The target is a bacterial Crp/Fnr family transcriptional regulator.

Target sequence: MTTITVKKGEIIQHSGTLNSKIYHVKSGLLRGYTIDKKGKEHIFIFAPENWTIADSNPPEIPCELFIDALEDSTVIVMQKNVDDEKDNVKPIIKRLAVLQKRVIMLMSYSAKERYQHFIETYPNILQRVPQKMIASYLGITPEALSTIKNQK

Starting nanobody: QVQLQESGGGLEQPGGSLRLSCATSGVFFLVLPLGWYRQAPGKQRELVATFVNGSTKDYADFVEGRFTISRDNAKNTVYLQMNGLRPEDTAVYYCHAIVSEDGGSRFDEYWGQGTQVTVSS

A model of the two together, with the target as the first chain:
């Protein structure tokens, strides 16, 4: 495993590449996102300090996510081990439950409820991320987000 | 909650051998690296050997095939077999892990208290 420095705005993973890695954030802030056919970015996850971000595809399948740095970052880069993932059933089941909760949130939560979930999930990045990226993560418009932030 | 406890350090002669043990405990949902660092007096802490995301192993270049990392999952223990010891291997050896306790994307870093390895000159 290797520790690297990443400058703000640097893309460290391009969608469609093979041999995608696991990234653990020691300092700074990464994001994972996709770009649709119209060129619009869709935010999947933010990775602040002590978060790990990785594409879900194994190394032999092209990754789906772009990963870039929103701040100057120090990142531990690790290889994926496909064979050992078969032996980690309990962590995988817990991860599926977390993903299911996110899907339910996006299907049925109000914009206000989604925003509250964001604050609980990411207590320390609200001031570090542009409003439009937060809105993308929540699946709402920036206007809807601005309205919610001004409510009591 | 997560605890790392090293043992097996001591005094040895050049060319000798030691086996370090790291007992792990706590709730583990996912462990990425789990392995060994060392710190010699006046130097920065440096990687020696680690499991990287499961059974994949990574060794520092200075190991030169002399050390072997292994694990016993039934005992929740990681080992460092140190052969061909040299005076420059004298250091405190630390167990290190990055762990997700909740199955989410948040991971925390853990260190043991260290075990002293001394190789006489």
């Amino acid at each position: 495993m290797t520790t690297i420095t990443v400058k703000k705005g640097e893309i460290i993973q391009h969608s469609g590449t093979l041999n995608s890695k696991i990234y653990h954030v020691k300092s700074g802030l990464l994001r994972g996102y996709t770009i649709d056919k119209k060129g619009k970015e869709h935010i999947f996850i933010f990775a602040p300090e002590n978060w790990t971000i990785a594409d879900s595809n194994p190394p032999e399948i092209p990754c789906e996510l772009f990963i870039d740095a929103l701040e100057d970052s120090t990142v531990i880069v690790m290889q994926k081990n496909v064979d050992d993932e078969k032996d980690n059933v309990k962590p995988i089941i817990k991860r599926l439950a977390v993903l299911q909760k996110r899907v339910i949130m996006l299907m049925s939560y109000s914009a206000k409820e989604r925003y509250q979930h964001f604050i609980e999930t990411y207590p320390n990045i609200l001031q570090r991320v542009p409003q439009k990226m937060i809105a993308s993560y929540l699946g709402i418009t920036p206007e809807a987000l601005s309205t919610i932030k001004n409510q009591k | 909650q997560v605890q790392l406890q090293e043992s097996g350090g001591g005094l040895e002669q050049p060319g000798g051998s030691l086996r370090l043990s790291c007992a792990t405990s706590g709730v583990f949902f996912l462990v990425l690296p789990l392995g060994w660092y060392r710190q010699a007096p006046g130097k920065q802490r440096e990687l020696v050997a680690t499991f990287v995301n499961g059974s994949t192993k990574d060794y520092a270049d200075f190991v030169e095939g002399r050390f072997t990392i292994s694990r016993d999952n039934a005992k929740n223990t990681v080992y460092l077999q140190m052969n061909g010891l040299r005076p420059e291997d004298t250091a405190v050896y630390y167990c290190h892990a990055i762990v997700s306790e909740d199955g989410g994307s948040r991971f925390d870093e853990y260190w043991g208290q260290g075990t002293q390895v001394t190789v006489s000159s």

Every structure and outcome here is a computed prediction, and nothing has been measured.

Step 1, G54D/G103E, ranks lower than the starting nanobody. G54 in CDR2 grazes the target's N81 and D84, while G103 in CDR3 sits lightly against its K94, R95 and V98. The variant has no reliable pose, so crowding, or repulsion between the new aspartate and target D84, is only a guess.

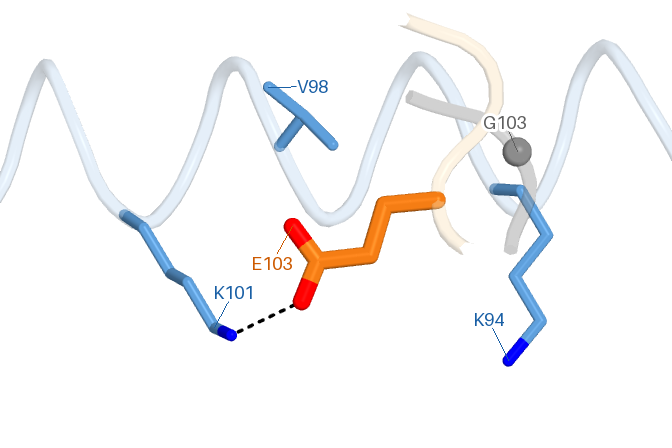
G103E near target K94, V98 and K101, with the old side chain in gray, the new one in orange and target residues in blue. Here and below, any dashes link polar atoms that lie close in one sampled model; the text goes by what most predictions agree on, which may be fewer bonds.

Step 2 tries G54N/S55L/I98P, which is expected to hurt. Leucine lacks the hydroxyl that CDR2's S55 offers to target D84, and proline may distort CDR3 where I98 rests on target H24. No convincing complex emerges to separate these possibilities.

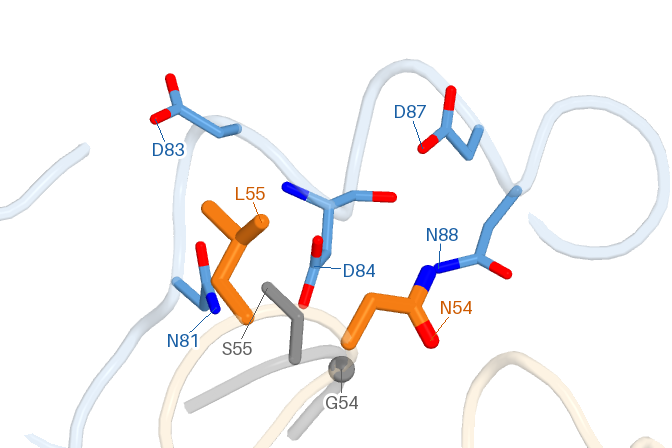
S55L and G54N, overlaid on the earlier pose, near target N81, D83 and D84.

In step 3, I98Y/G103Q/R106V underperforms in silico. All three changes are in CDR3, at the contact with target H24, the glycine beside the target helix, and an arginine that skims target N50 and W51. The variant's placement is uncertain, leaving the cause open.

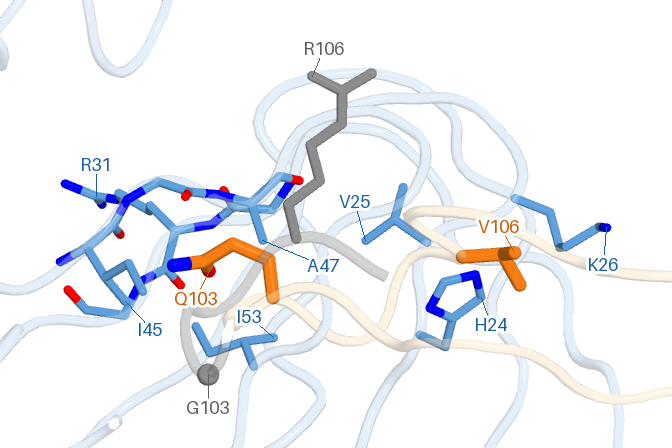
G103Q and R106V, overlaid on the earlier pose, with target residues including H24, K26 and F46.

Step 4, V52A/G54N, is predicted to diminish binding. V52 in CDR2 lies against the target's M1 and M78, and alanine would offer those methionines less hydrophobic surface. However, G54 changes too, and there is no trustworthy pose to inspect. The starting sequence remains the working design.

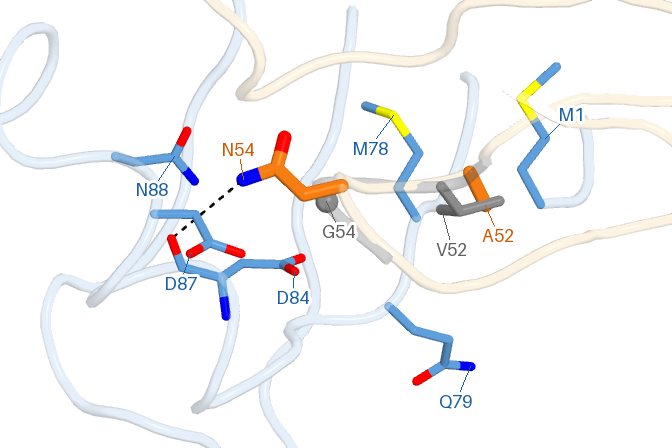
G54N and V52A near target M1, M78, Q79 and D84.

Step 5 makes F28N/I98L and ranks higher. Position 28 in CDR1 has no consistent target contact before or after, and L98 keeps the isoleucine's packing against target H24. Elsewhere, binder E101 gains a backbone hydrogen bond to target K94, while binder L32 loses contact with target I22 and T52. The loops may be settling differently, but neither change can take the credit alone. Both enter the working design.

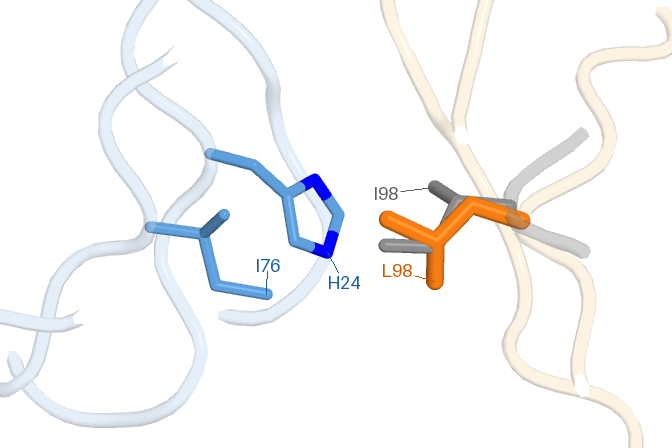
I98L beside target H24 and I76.

With D102E/G103Y, step 6 ranks far lower. Both original CDR3 residues only brush the target helix around K94 and R95. The variant cannot be placed with confidence; perhaps this turn needs glycine's flexibility or has no room for an aromatic ring.

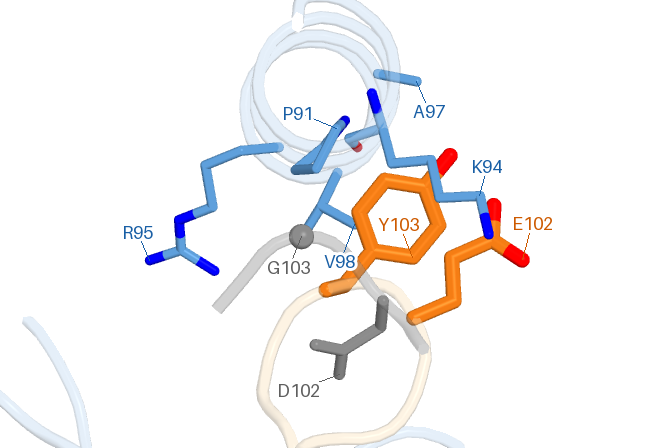
G103Y and D102E, overlaid on the earlier pose, near target P91, K94, R95 and V98.

Step 7, G54L/R106K, is predicted to be damaging. It puts bulk on the CDR2 glycine beside target D84 and replaces the CDR3 arginine that now leans on target N50. Lysine preserves the charge but not the flat guanidinium group. Without a dependable pose, either change could be responsible.

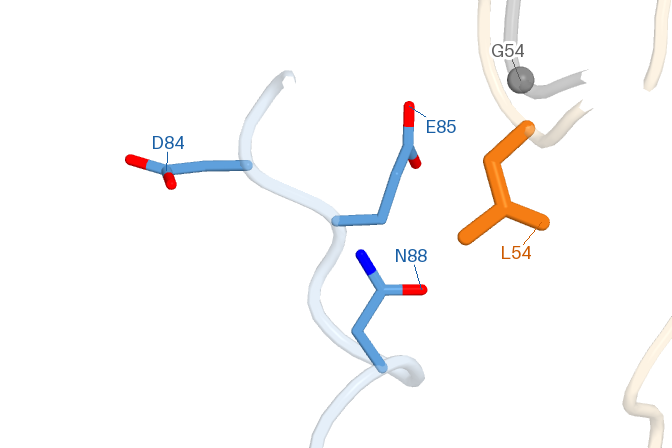
G54L near target D84, E85 and N88.

Step 8 pairs L98V/D102A and underperforms badly in silico. Valine may be too short to reach target H24 as leucine does, and alanine removes a negative charge near target K94 and R95. Both ideas are speculative, since the variant has no well-defined position on the target.

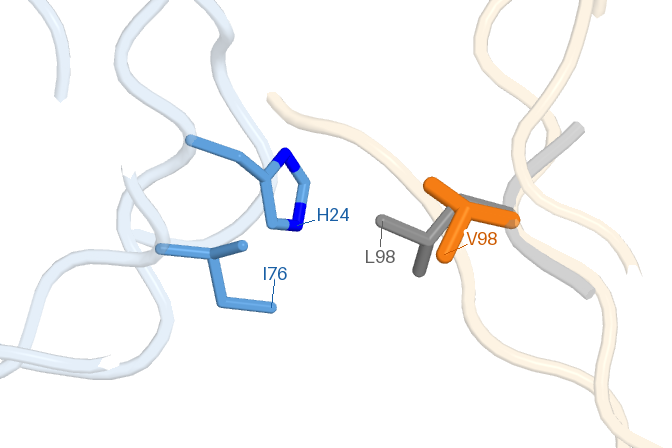
L98V, overlaid on the earlier pose, beside target H24 and I76.

Step 9, P33S/T56S, is predicted to boost binding. Both positions actually lose contact. In CDR1, proline's packing on target M1 and M78 dwindles to a light touch on M1, and in CDR2, S56 lacks threonine's hydrogen bond to target N81. Meanwhile, binder L32 regains target I22 and T52, and binder N53 trades a hydrogen bond to the target's Q79 backbone for packing on I22. The benefit may therefore come through neighbouring residues. Both changes carry forward.

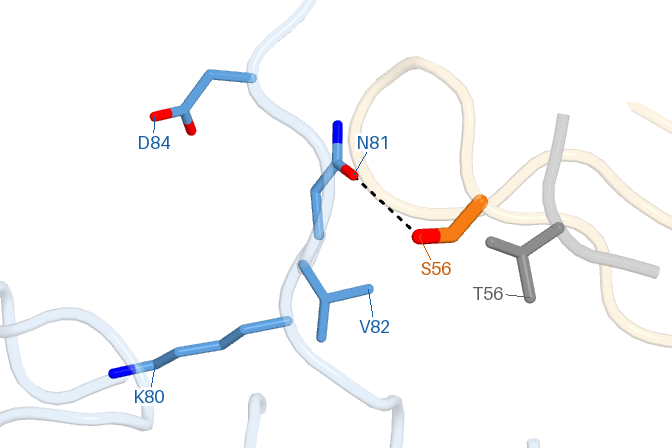
T56S near target K80, N81, V82 and D84.

For step 10, T50W/E109Q is expected to hurt substantially. T50 in CDR2 sits against target M1, where tryptophan may be too large. E109 in CDR3 forms a salt bridge with target K26, which neutral glutamine cannot reproduce. The modelled complex is too uncertain to show which matters more.

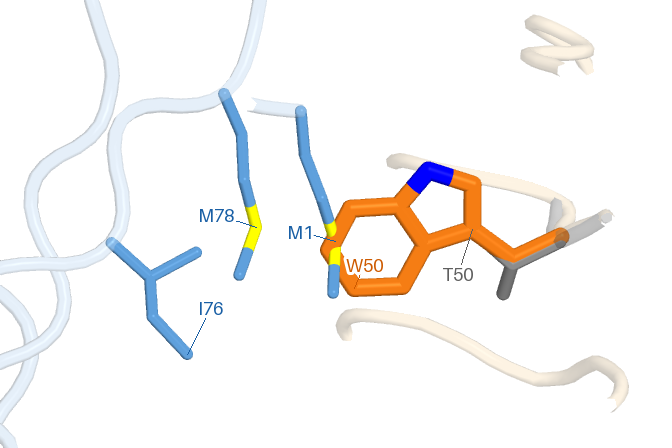
T50W, overlaid on the earlier pose, near target M1, I76 and M78.

Step 11, N28D/L98W, ranks lower than the working design. By now binder N28 contacts target K90 and makes a backbone hydrogen bond to K94; aspartate keeps both and adds a salt bridge to K90. Tryptophan retains target H24 and also reaches M1 and I76. These contacts do not explain the drop, a reminder that extra interactions need not improve a design.

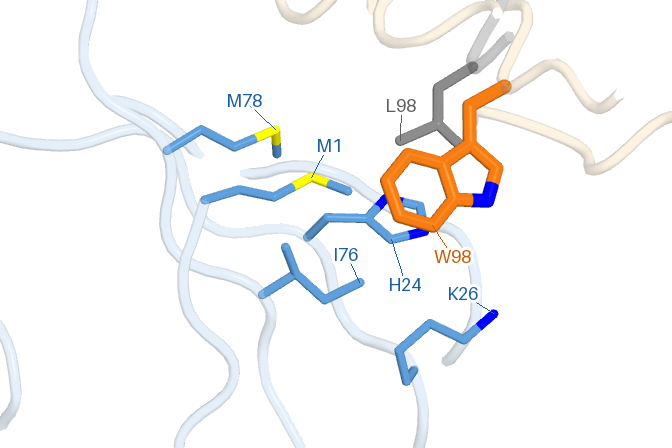
L98W among target M1, H24, K26, I76 and M78.

In step 12, N53D/S105G outperforms the working design in silico. D53 in CDR2 preserves the packing on target I22 and the backbone hydrogen bond to N81, then adds packing on N81 and a hydrogen bond to its backbone. G105 in CDR3 gives up serine's contacts with target W51 and R95 but keeps the backbone pairing with T52. Plausibly the carboxylate is a better hydrogen-bond acceptor, while position 105 matters mainly for its backbone. The pair is kept, with the individual contributions unresolved.

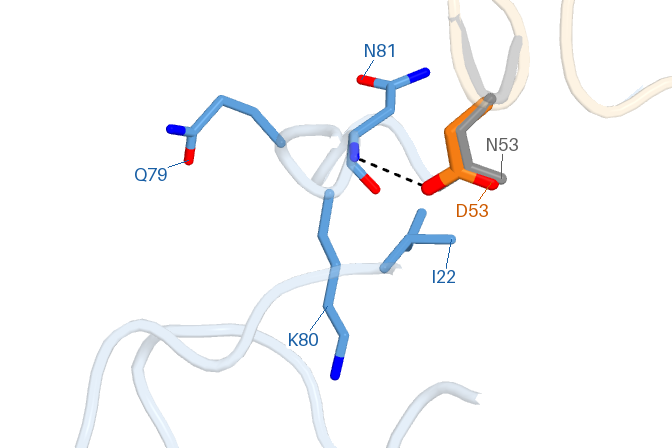
N53D beside target I22, Q79, K80 and N81.

Step 13 introduces N28L/S55T/G103I, predicted to be strongly damaging. Beforehand, binder N28 and G103 make backbone hydrogen bonds to target K94 and R95 respectively, and S55 hydrogen-bonds to target N81. No credible pose remains. The beta-branched threonine and isoleucine might strain their loops, even though threonine retains a hydroxyl.

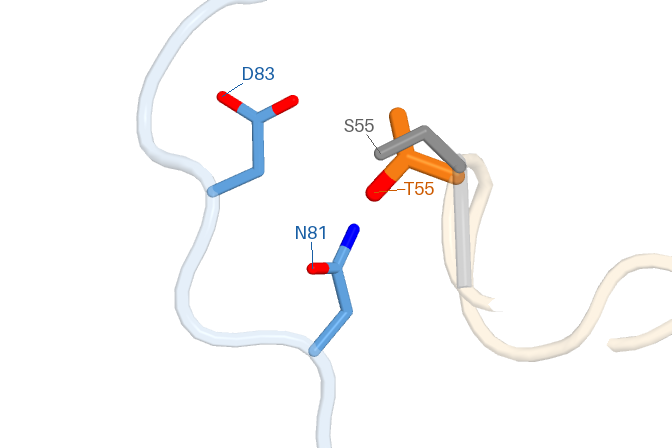
S55T, overlaid on the earlier pose, near target N81 and D83.

Step 14, F29S/S33L/V99L, is expected to help. Where S33 hardly reaches target M1, leucine nestles against both M1 and M78, a natural hydrophobic match. Position 29 in CDR1 stays peripheral, position 99 in CDR3 has no persistent target contact, and binder L32 loses target T52. The methionine packing is the most visible explanation, although this step does not isolate it. All three join the working design.

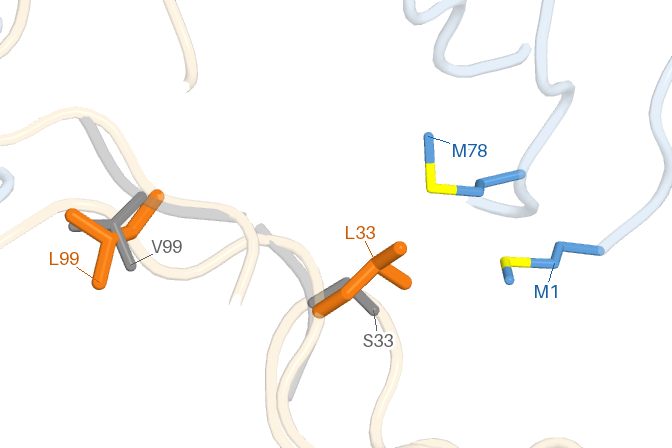
S33L and V99L, shown with target M1 and M78.

Step 15 applies L33S/S55V and ranks much lower. Serine at 33 lets go of both target methionines. Valine at 55 rests on target N81 but loses serine's hydrogen bonds to N81 and D84. Binder L32 recovers target T52, apparently without compensating. Since earlier working designs carry S33, the lost polar contacts are a reasonable suspect, though both changes may contribute.

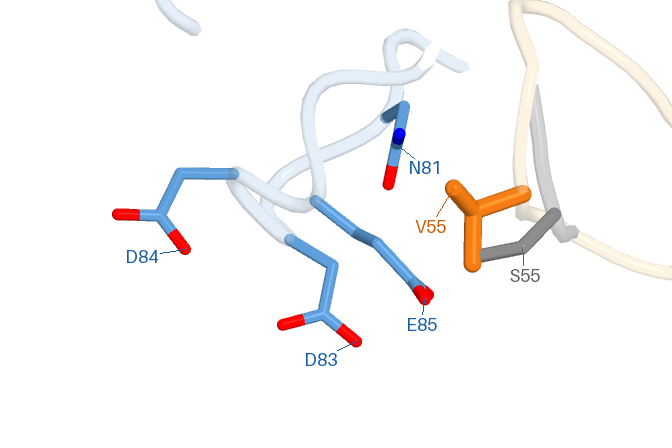
S55V near target N81, D83, D84 and E85.

Step 16, L30I/D53L, is predicted to diminish binding. L30 in CDR1 lies against target P91 and R95, whereas isoleucine only grazes P91. Leucine at 53 loses the hydrogen bonds to target N81 and makes only faint contact with it and I22. Either loss could explain the result, despite binder L32 again regaining target T52.

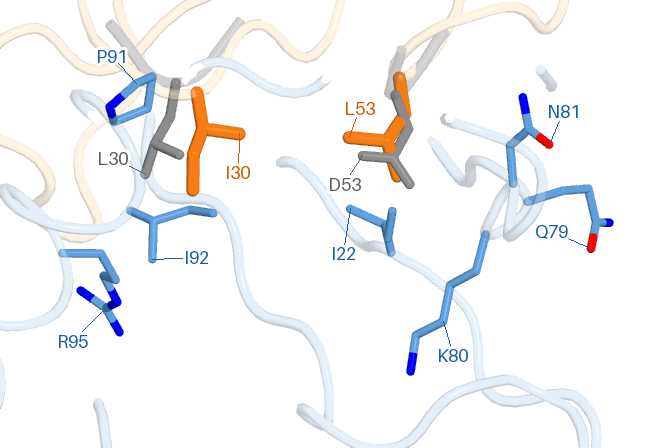
D53L and L30I with target I22, N81, P91 and R95.

The best design overall comes from step 14 and ranks far higher than the start, with a confidently predicted interface. It carries F28N/F29S/P33L/N53D/T56S/I98L/V99L/S105G.

Final nanobody: QVQLQESGGGLEQPGGSLRLSCATSGVNSLVLLLGWYRQAPGKQRELVATFVDGSSKDYADFVEGRFTISRDNAKNTVYLQMNGLRPEDTAVYYCHALLSEDGGGRFDEYWGQGTQVTVSS

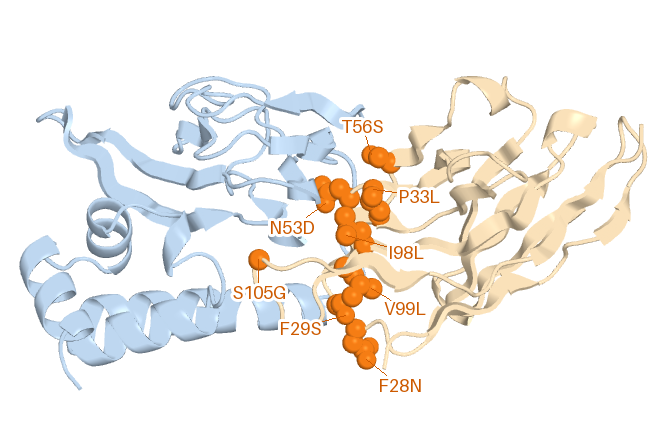
The whole final complex, with the target in pale blue, the binder in pale orange and side chains that differ from the start as orange spheres.

Against this target, the predictions favor medium-sized aliphatic side chains on the hydrophobic patch formed by M1, I22 and M78. The binder covers it with L32, L33, V52 and framework L47. Leucine also suits binder position 30, against target P91 and R95, and position 98, against target H24.

Around target N81 and D84, they favor small polar residues in CDR2, namely D53, S55 and S56. Acidic side chains suit binder positions 58, which hydrogen-bonds to the target's M1 backbone, and 109, which pairs with target K26. Backbone hydrogen bonds supply much of the rest: binder G105 and F107 pair with the target strand at T52 and N50, while binder N28, E101 and G103 engage the helix at K94 and R95.

The predictions argue for keeping binder G54, D102 and G103, and for avoiding hydrophobic replacements at 53 and 55 or large aromatics at 50 and 98. Every variant that departs from this advice ranks lower, but each carries several changes, so treat these as cautions from combinations rather than established single-residue effects.